# A nanobody against ribosomal protein uL14

The target is large ribosomal subunit protein uL14 from Mesomycoplasma hyopneumoniae.

Target sequence: MLQELSRLNVADNTGAKIVGVIRNLGGSVKKTSNIGDIVVVSVKKAIPNGMLKEGQVVKALIVRSTYGLRRKNGTHIKFDDNAVVIIKEDGTPRGTRVFGPIAREIREKGYLKIASLAQEVL

Starting nanobody, numbered sequentially along its chain: EVQLVESGGGLVQPGGSLTLSCAASGFTISNLDMAWYRQAPGKKRELVAYIFTNGWPYYMKSVKGRFTISRDNAKNSVYLQMNSLRAEDTAVYYCAAINLGQEEQYWGQGTLVTVSS

Predicted structure:
């Protein structure tokens, strides 16, 4: 469960490393976010000369969470961190690489480009 | 020409109040998210408050309850009411306009706020 104050790792090569959640854009206003939600974030930490700069506000897709998800078959999947991929307005990735695993729910929701860039879809 | 011009900065005692204004020209703010940032000496610029096009506000933790962001689309302006000011609020405050759809962010020149006895 990700609160409006949560810090998230960035799982792409945009140069952003840590972001803070400003607002969840999924449906009604929520205080919590999870895998598959689109959030508005501010960049809290970035590498020098990267694609994104500290203070920049962008949209991102949550691809991993430590809270995880209950799946239809009764299993529960959890990840070791909370992570996002920075996205463009059309939902495609802003970067060219995705680091670490992502939840298969990302592919199921139609984020096919993001899923294709991940080395491991769980 | 696109401009954001901040005003209202100055010297104020701890516990005091200031209102910052940001006037936009060359574009309309009604379809843009607006924000205030600040940069203290020797520190990185940080987001202070953010206001969505529909008026919904967001605040950083240290200012929530003390600062209020507002917008007046008819005057093409954004405001930051700062109450209960503390020494750590001393910084140059910058207005920003955010176009998430075009992935663009525009900046004002900044206005200095000094909180000192």
């Amino acid at each position: 469960m990700l609160q409006e104050l949560s810090r998230l790792n960035v799982a792409d090569n945009t140069g952003a490393k840590i972001v803070g959640v400003i607002r969840n854009l999924g449906g009604s206003v929520k205080k919590t976010s999870n895998i598959g939600d689109i959030v508005v974030v501010s960049v809290k930490k970035a590498i020098p000369n990267g694609m994104l700069k500290e203070g920049q506000v962008v949209k991102a897709l949550i691809v991993r969470s430590t809270y995880g998800l209950r799946r239809k078959n009764g299993t529960h999947i959890k990840f070791d961190d909370n992570a996002v991929v920075i996205i463009k307005e059309d939902g495609t990735p802003r970067g060219t690489r995705v680091f670490g695993p992502i939840a298969r729910e990302i592919r199921e929701k139609g984020y096919l480009k993001i899923a294709s860039l991940a080395q491991e879809v769980l | 020409e696109v401009q954001l011009v901040e005003s209202g900065g100055g010297l104020v005692q701890p516990g005091g109040s200031l209102t910052l204004s940001c006037a936009a020209s060359g574009f309309t703010i009604s379809n843009l998210d607006m924000a205030w940032y600040r940069q203290a000496p020797g520190k990185k610029r940080e987001l202070v408050a953010y206001i969505f096009t529909n008026g919904w506000p967001y605040y950083m933790k240290s200012v929530k309850g003390r600062f209020t962001i507002s917008r007046d689309n008819a005057k093409n302006s954004v405001y930051l009411q700062m109450n209960s000011l503390r020494a750590e609020d001393t910084a140059v405050y910058y207005c920003a306009a955010i176009n998430l759809g075009q992935e663009e962010q525009y900046w004002g020149q900044g206005t200095l706020v000094t909180v000192s006895s």

Every effect and structure described here rests on computational prediction, not measurement.

## CDR2 and CDR3 on the target's strands

Do W56Q, L100Y and G101H together improve, impair or maintain predicted binding? They likely impair it severely. In the starting design, the first reference, the binder's Trp56 in CDR2 rests against target Arg23. In CDR3, Leu100 fits against the target's Val40, Val57 and Val58, and Gly101 grazes its Glu89. The candidate cannot be placed reliably on the target, and no single replacement can be blamed.

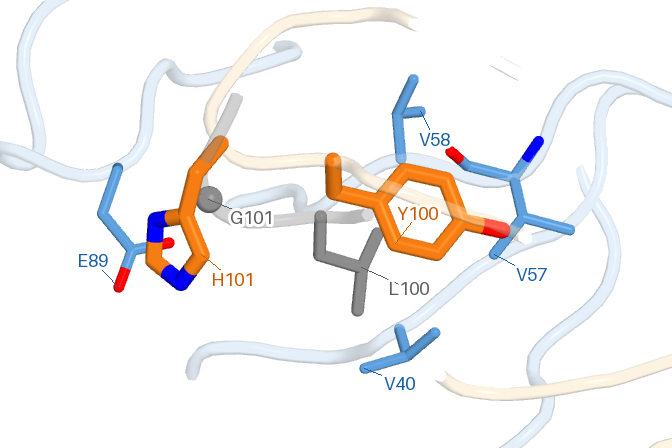
L100Y and G101H are overlaid on the reference pose near target Val40, Val57, Val58 and Glu89, with old side chains gray, new ones orange and target residues blue. In every panel, a dashed line is a polar contact in that particular model; the text counts only contacts that most of the models share.

With F52L, L100G and E103D, would the binder be expected to hold on more firmly? No, far less firmly. All three replacements shrink contacting side chains: Phe52 covers target Ile22, Arg23 and Val40, Leu100 meets the valines, and Glu103 forms a salt bridge with target Arg94. Lost reach is a plausible cause, though the new contacts are uncertain.

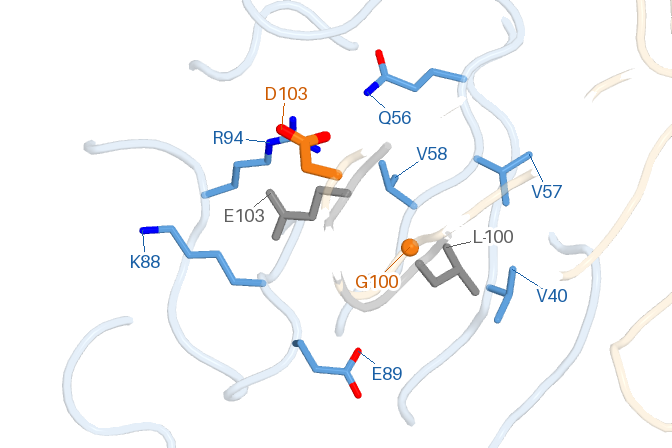
L100G and E103D are overlaid on the reference pose near target Val40, Val57, Val58 and Arg94.

Which way does predicted binding move with F52L and Y58F? Sharply downward. The binder's Phe52 and Tyr58 both lean on target Ile22. One loses its aromatic ring and the other its hydroxyl, and mild as that seems, no dependable binding arrangement emerges.

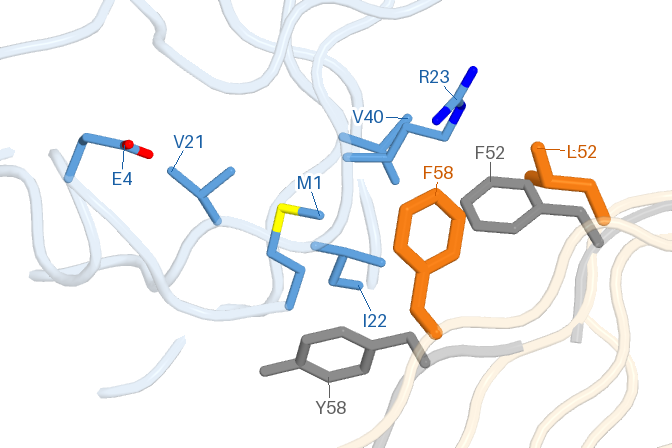
F52L and Y58F are shown with target Ile22, Arg23 and Val40.

Are Y50M, Y58E and G101T predicted to help, harm or preserve binding? They likely harm it greatly. The binder's Tyr50 spans target Ile22 and Val57, with Tyr58 also touching Ile22. Removing both rings and bringing a charge to this nonpolar surface may be costly, but the candidate's placement is unclear and Thr101 could contribute.

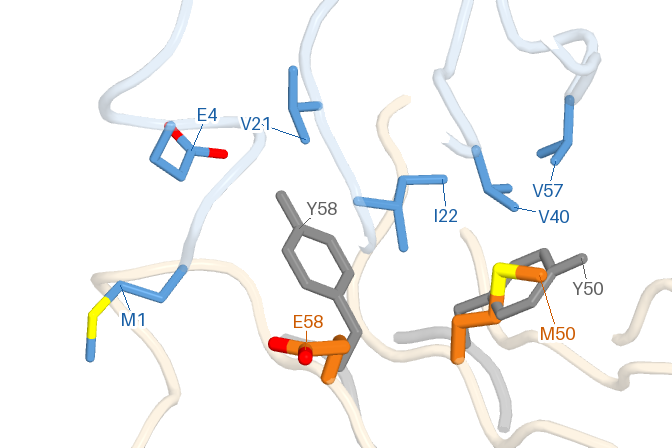
Y50M and Y58E appear beside target Ile22, Val40 and Val57.

## The target's Arg23 and valine patch

Would W56E alone give a firmer modelled grip? Yes, a firmer one. The binder's Trp56 simply lies along target Arg23, whereas Glu56 keeps that contact and adds a salt bridge. Pairing opposite charges probably explains the gain, and this candidate becomes the reference.

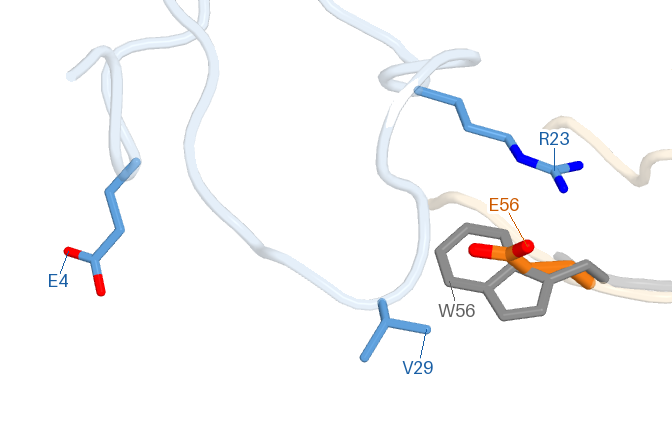
W56E is shown with target Glu4, Arg23 and Val29.

In which direction do Y50F, N54Y and I98L shift computed binding? Steeply downward. In the reference, Tyr50 touches target Ile22 and Val57, Ile98 also touches Val57, and Asn54 just reaches target Arg23. The candidate drops a hydroxyl, adds a bulky ring and moves a side-chain branch. Without a trustworthy structure, the contacts cannot say which matters.

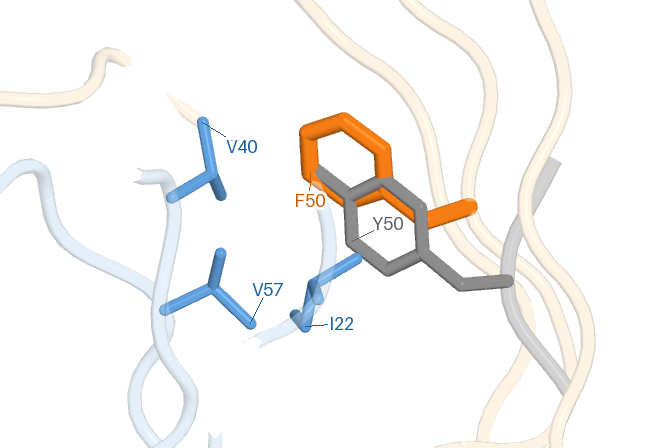
Y50F appears with target Ile22, Val40 and Val57.

Do Y58F, L100R and Q105M strengthen, weaken or maintain predicted binding? They likely weaken it greatly. Besides trimming Tyr58 next to target Ile22, they put a charge where Leu100 meets the valines and remove the Gln105 amide, a hydrogen-bond partner for the backbone of target Val57. Any of these could hurt, and the resulting arrangement is uncertain.

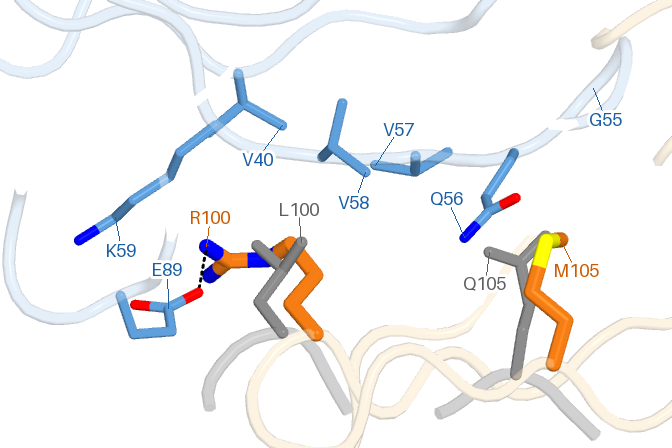
L100R and Q105M are shown with target Val40, Gln56, Val57 and Val58.

Would a binder carrying F52S and I98F be predicted to hold more tightly? No, much less tightly. A small polar serine probably cannot cover target Ile22 and Arg23 as Phe52 does, and a ring in place of Ile98 may crowd target Val57. No reliable complex is available to confirm either idea.

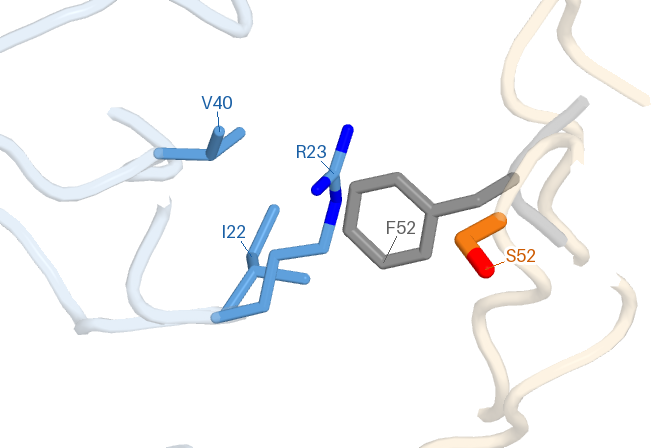
F52S appears beside target Ile22, Arg23 and Val40.

Where does L100W alone take predicted binding? Far downward. The binder's Leu100 nestles against target Val40, Val57 and Val58, and with tryptophan there the binder finds no convincing placement. Both residues are hydrophobic, which suggests that size and shape matter at this patch.

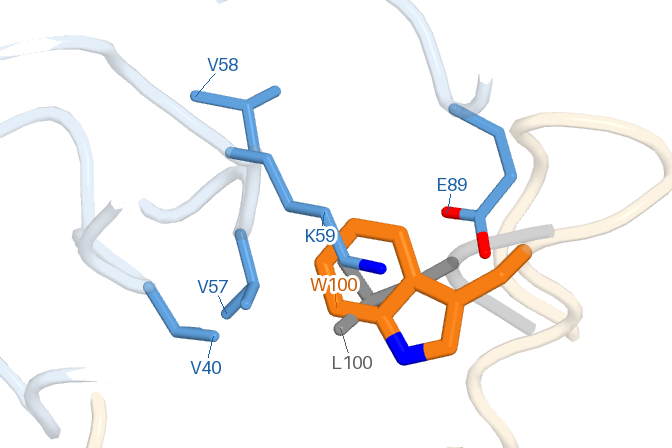
L100W is shown with target Val40, Val57, Val58 and Lys59.

## The target's charged side chains

Are E56D, G101I and E103R expected to improve, impair or maintain binding? They likely impair it. The binder's acid facing target Arg23 gets shorter, bulk appears near target Glu89, and the salt-bridge partner of target Arg94 turns positive. Repulsion between arginines is a reasonable suspect, but the replacements come together and their contacts are unresolved.

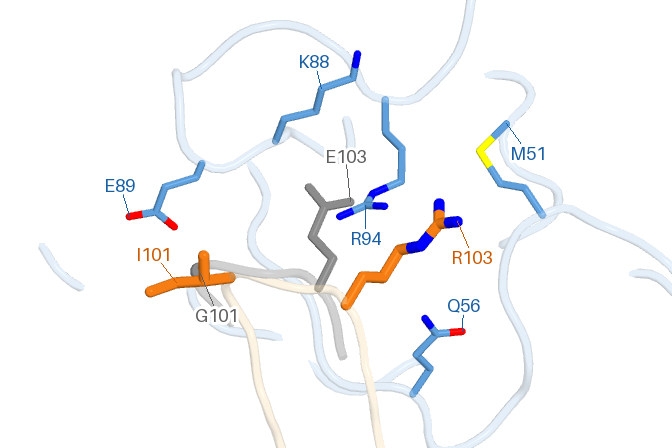
G101I and E103R appear with target Lys88, Glu89 and Arg94.

With N54D, would the modelled hold be firmer? Yes, it would. The binder's Asn54 only brushes target Arg23, while the similarly sized Asp54 forms a salt bridge with it. The benefit seems to come from adding charge without bulk. This candidate, carrying both Asp54 and Glu56, becomes the reference.

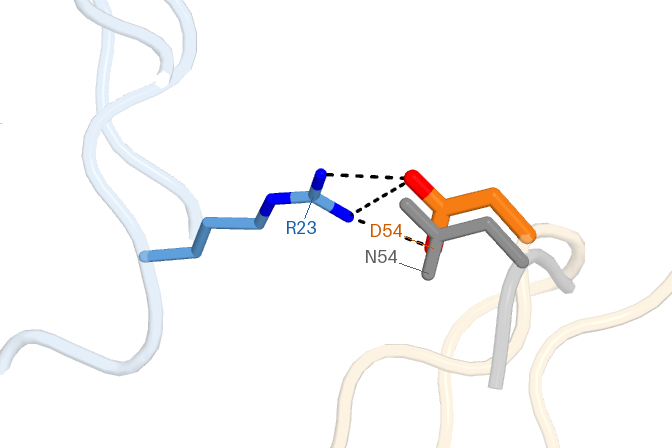
N54D is shown beside target Arg23.

Which way do L32F, E56W and P57T move predicted binding? Upward, and all three carry forward into the reference. The restored Trp56 lies against target Arg23 without the salt bridge Glu56 makes. Binder positions 32, in CDR1, and 57 have no lasting target contact before or after, while Gln105 gains a hydrogen bond to the backbone of target Gly55. The loops may settle differently, but the contacts do not reveal which replacement helps.

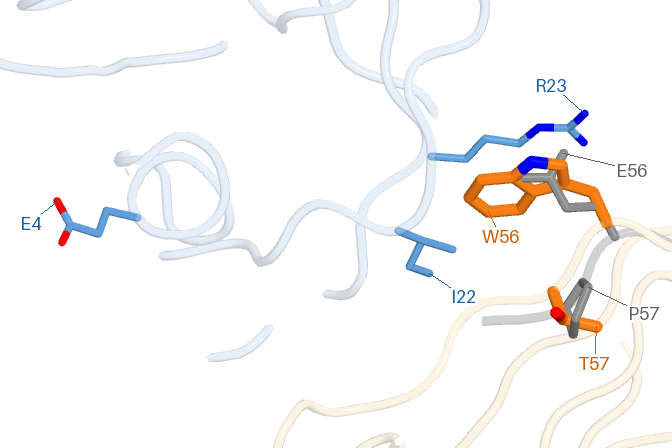
E56W and P57T appear with target Glu4, Ile22 and Arg23.

In this setting, does W56E improve, impair or maintain computed binding? It likely maintains it, and the reference keeps Trp56. Glu56 again pairs with target Arg23 but sits near the like-charged target Glu4. The binder's Tyr58 and Leu100 gain contacts with target Leu5 and Lys59, respectively, while Leu47 leaves target Ile22 and Gln105 loses its hydrogen bonds to the target backbone. With Asp54 already engaging Arg23, a second acid may add little.

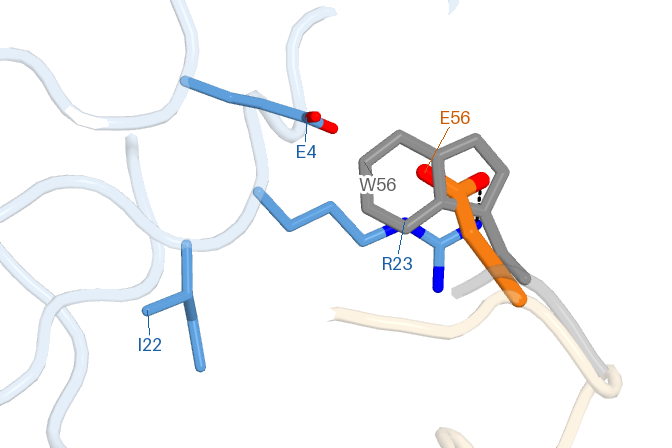
W56E is shown with target Glu4, Ile22 and Arg23.

Would G101K and Q102R be expected to tighten the binder's hold? Yes, and both join the reference. Where Gly101 hardly reaches target Glu89, Lys101 rests against it, though without a salt bridge. Neither Gln102 nor Arg102 touches the target consistently. The added contact and positive charge near an acid may help, but neither replacement is tested alone.

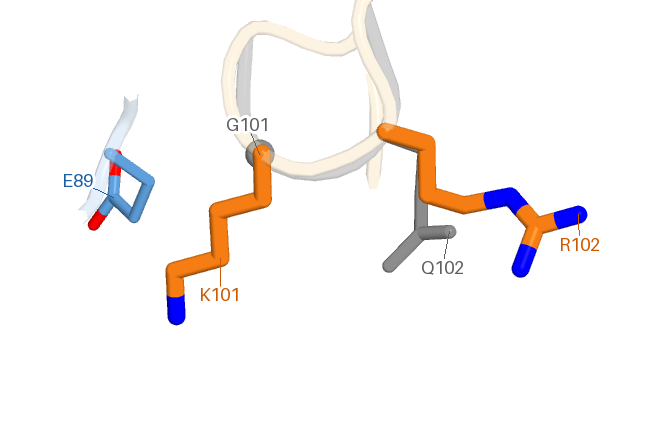
G101K and Q102R appear with target Glu89.

## Around the target's Ile22 and Val57

Does Y58M push predicted binding up or down? Neither, to any clear degree, so Tyr58 stays. Methionine lies against target Ile22 as tyrosine does, suggesting that this binder position can make its nonpolar contact without a ring.

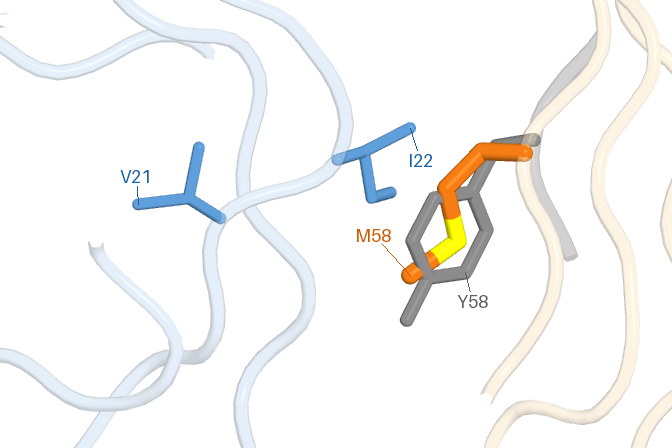
Y58M is shown beside target Val21 and Ile22.

Do F52E, W56D and E103V help, harm or preserve modelled binding? They likely harm it severely. Glu52 gains a salt bridge to target Arg23 but gives up Phe52's contacts with target Ile22 and Val40. The binder's Asp54 loses its own bridge, and Asp56 lacks Trp56's contact with Arg23, although Tyr58 now touches that arginine. Val103 still meets target Arg94 but cannot pair with its charge. The new bridge seems poor compensation for these combined losses.

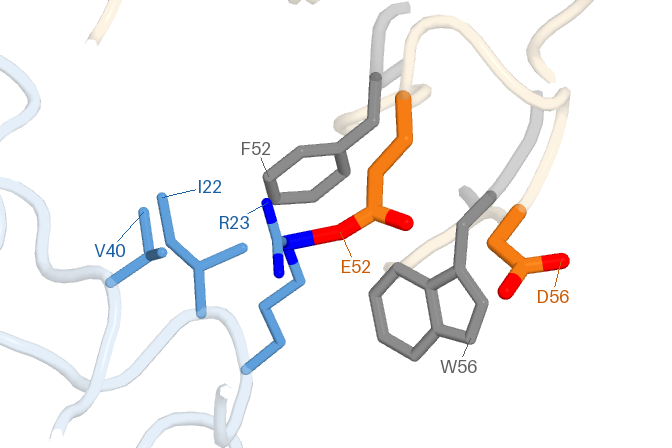
F52E and W56D appear with target Ile22, Arg23 and Val40.

Would I98H make the predicted grip firmer? No, less firm. His98 touches target Val57 as Ile98 does, but the binder's Gln105 loses its hydrogen bond to that valine's backbone, and Lys44 fits less closely against target Glu54. A flat, polar ring probably suits the valine less well and unsettles other contacts.

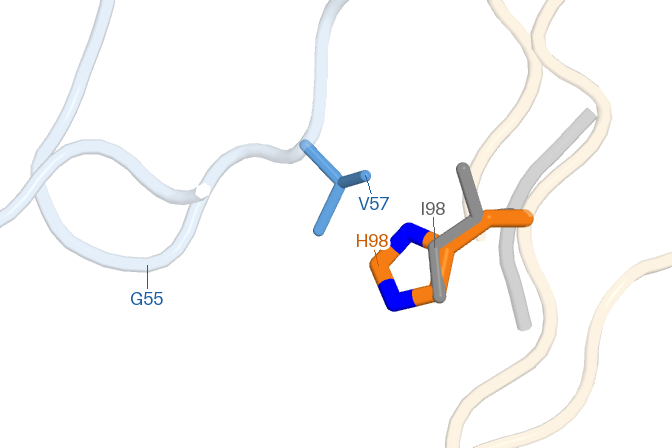
I98H is shown with target Gly55 and Val57.

## The interface as a whole

The best candidate differs from the start by L32F, N54D, P57T, G101K and Q102R. It is predicted to bind far better, with a confidently modelled interface.

Its sequence: EVQLVESGGGLVQPGGSLTLSCAASGFTISNFDMAWYRQAPGKKRELVAYIFTDGWTYYMKSVKGRFTISRDNAKNSVYLQMNSLRAEDTAVYYCAAINLKREEQYWGQGTLVTVSS

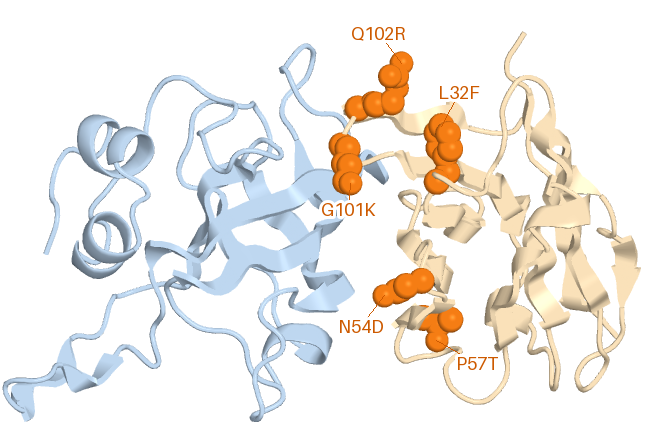
The whole final complex shows the target in pale blue and the binder in pale orange, with side chains that differ from the start as orange spheres.

What does this target want from a binder? The predictions favor well-fitted nonpolar side chains over its Ile22, Val40, Val57 and Val58: aromatic Tyr50 and Phe52, aliphatic Ile98 and Leu100, and tyrosine or methionine at binder position 58. Support for Ile98 and Leu100 comes from single replacements, while Tyr50 and Phe52 change only alongside others.

Around that core, they favor complementary charges: Asp54 facing target Arg23, Glu103 facing target Arg94, framework Lys44 facing target Glu54, and Lys101, introduced with Arg102, beside target Glu89. In a design with Asp54, Phe32 and Thr57, position 56 accepts tryptophan or glutamate. The binder's Tyr37 and Gln105 supply hydrogen bonds to the target backbone.

The predictions argue against tryptophan at binder position 100, histidine at 98, and combinations that shrink the nonpolar core or trade it for charge.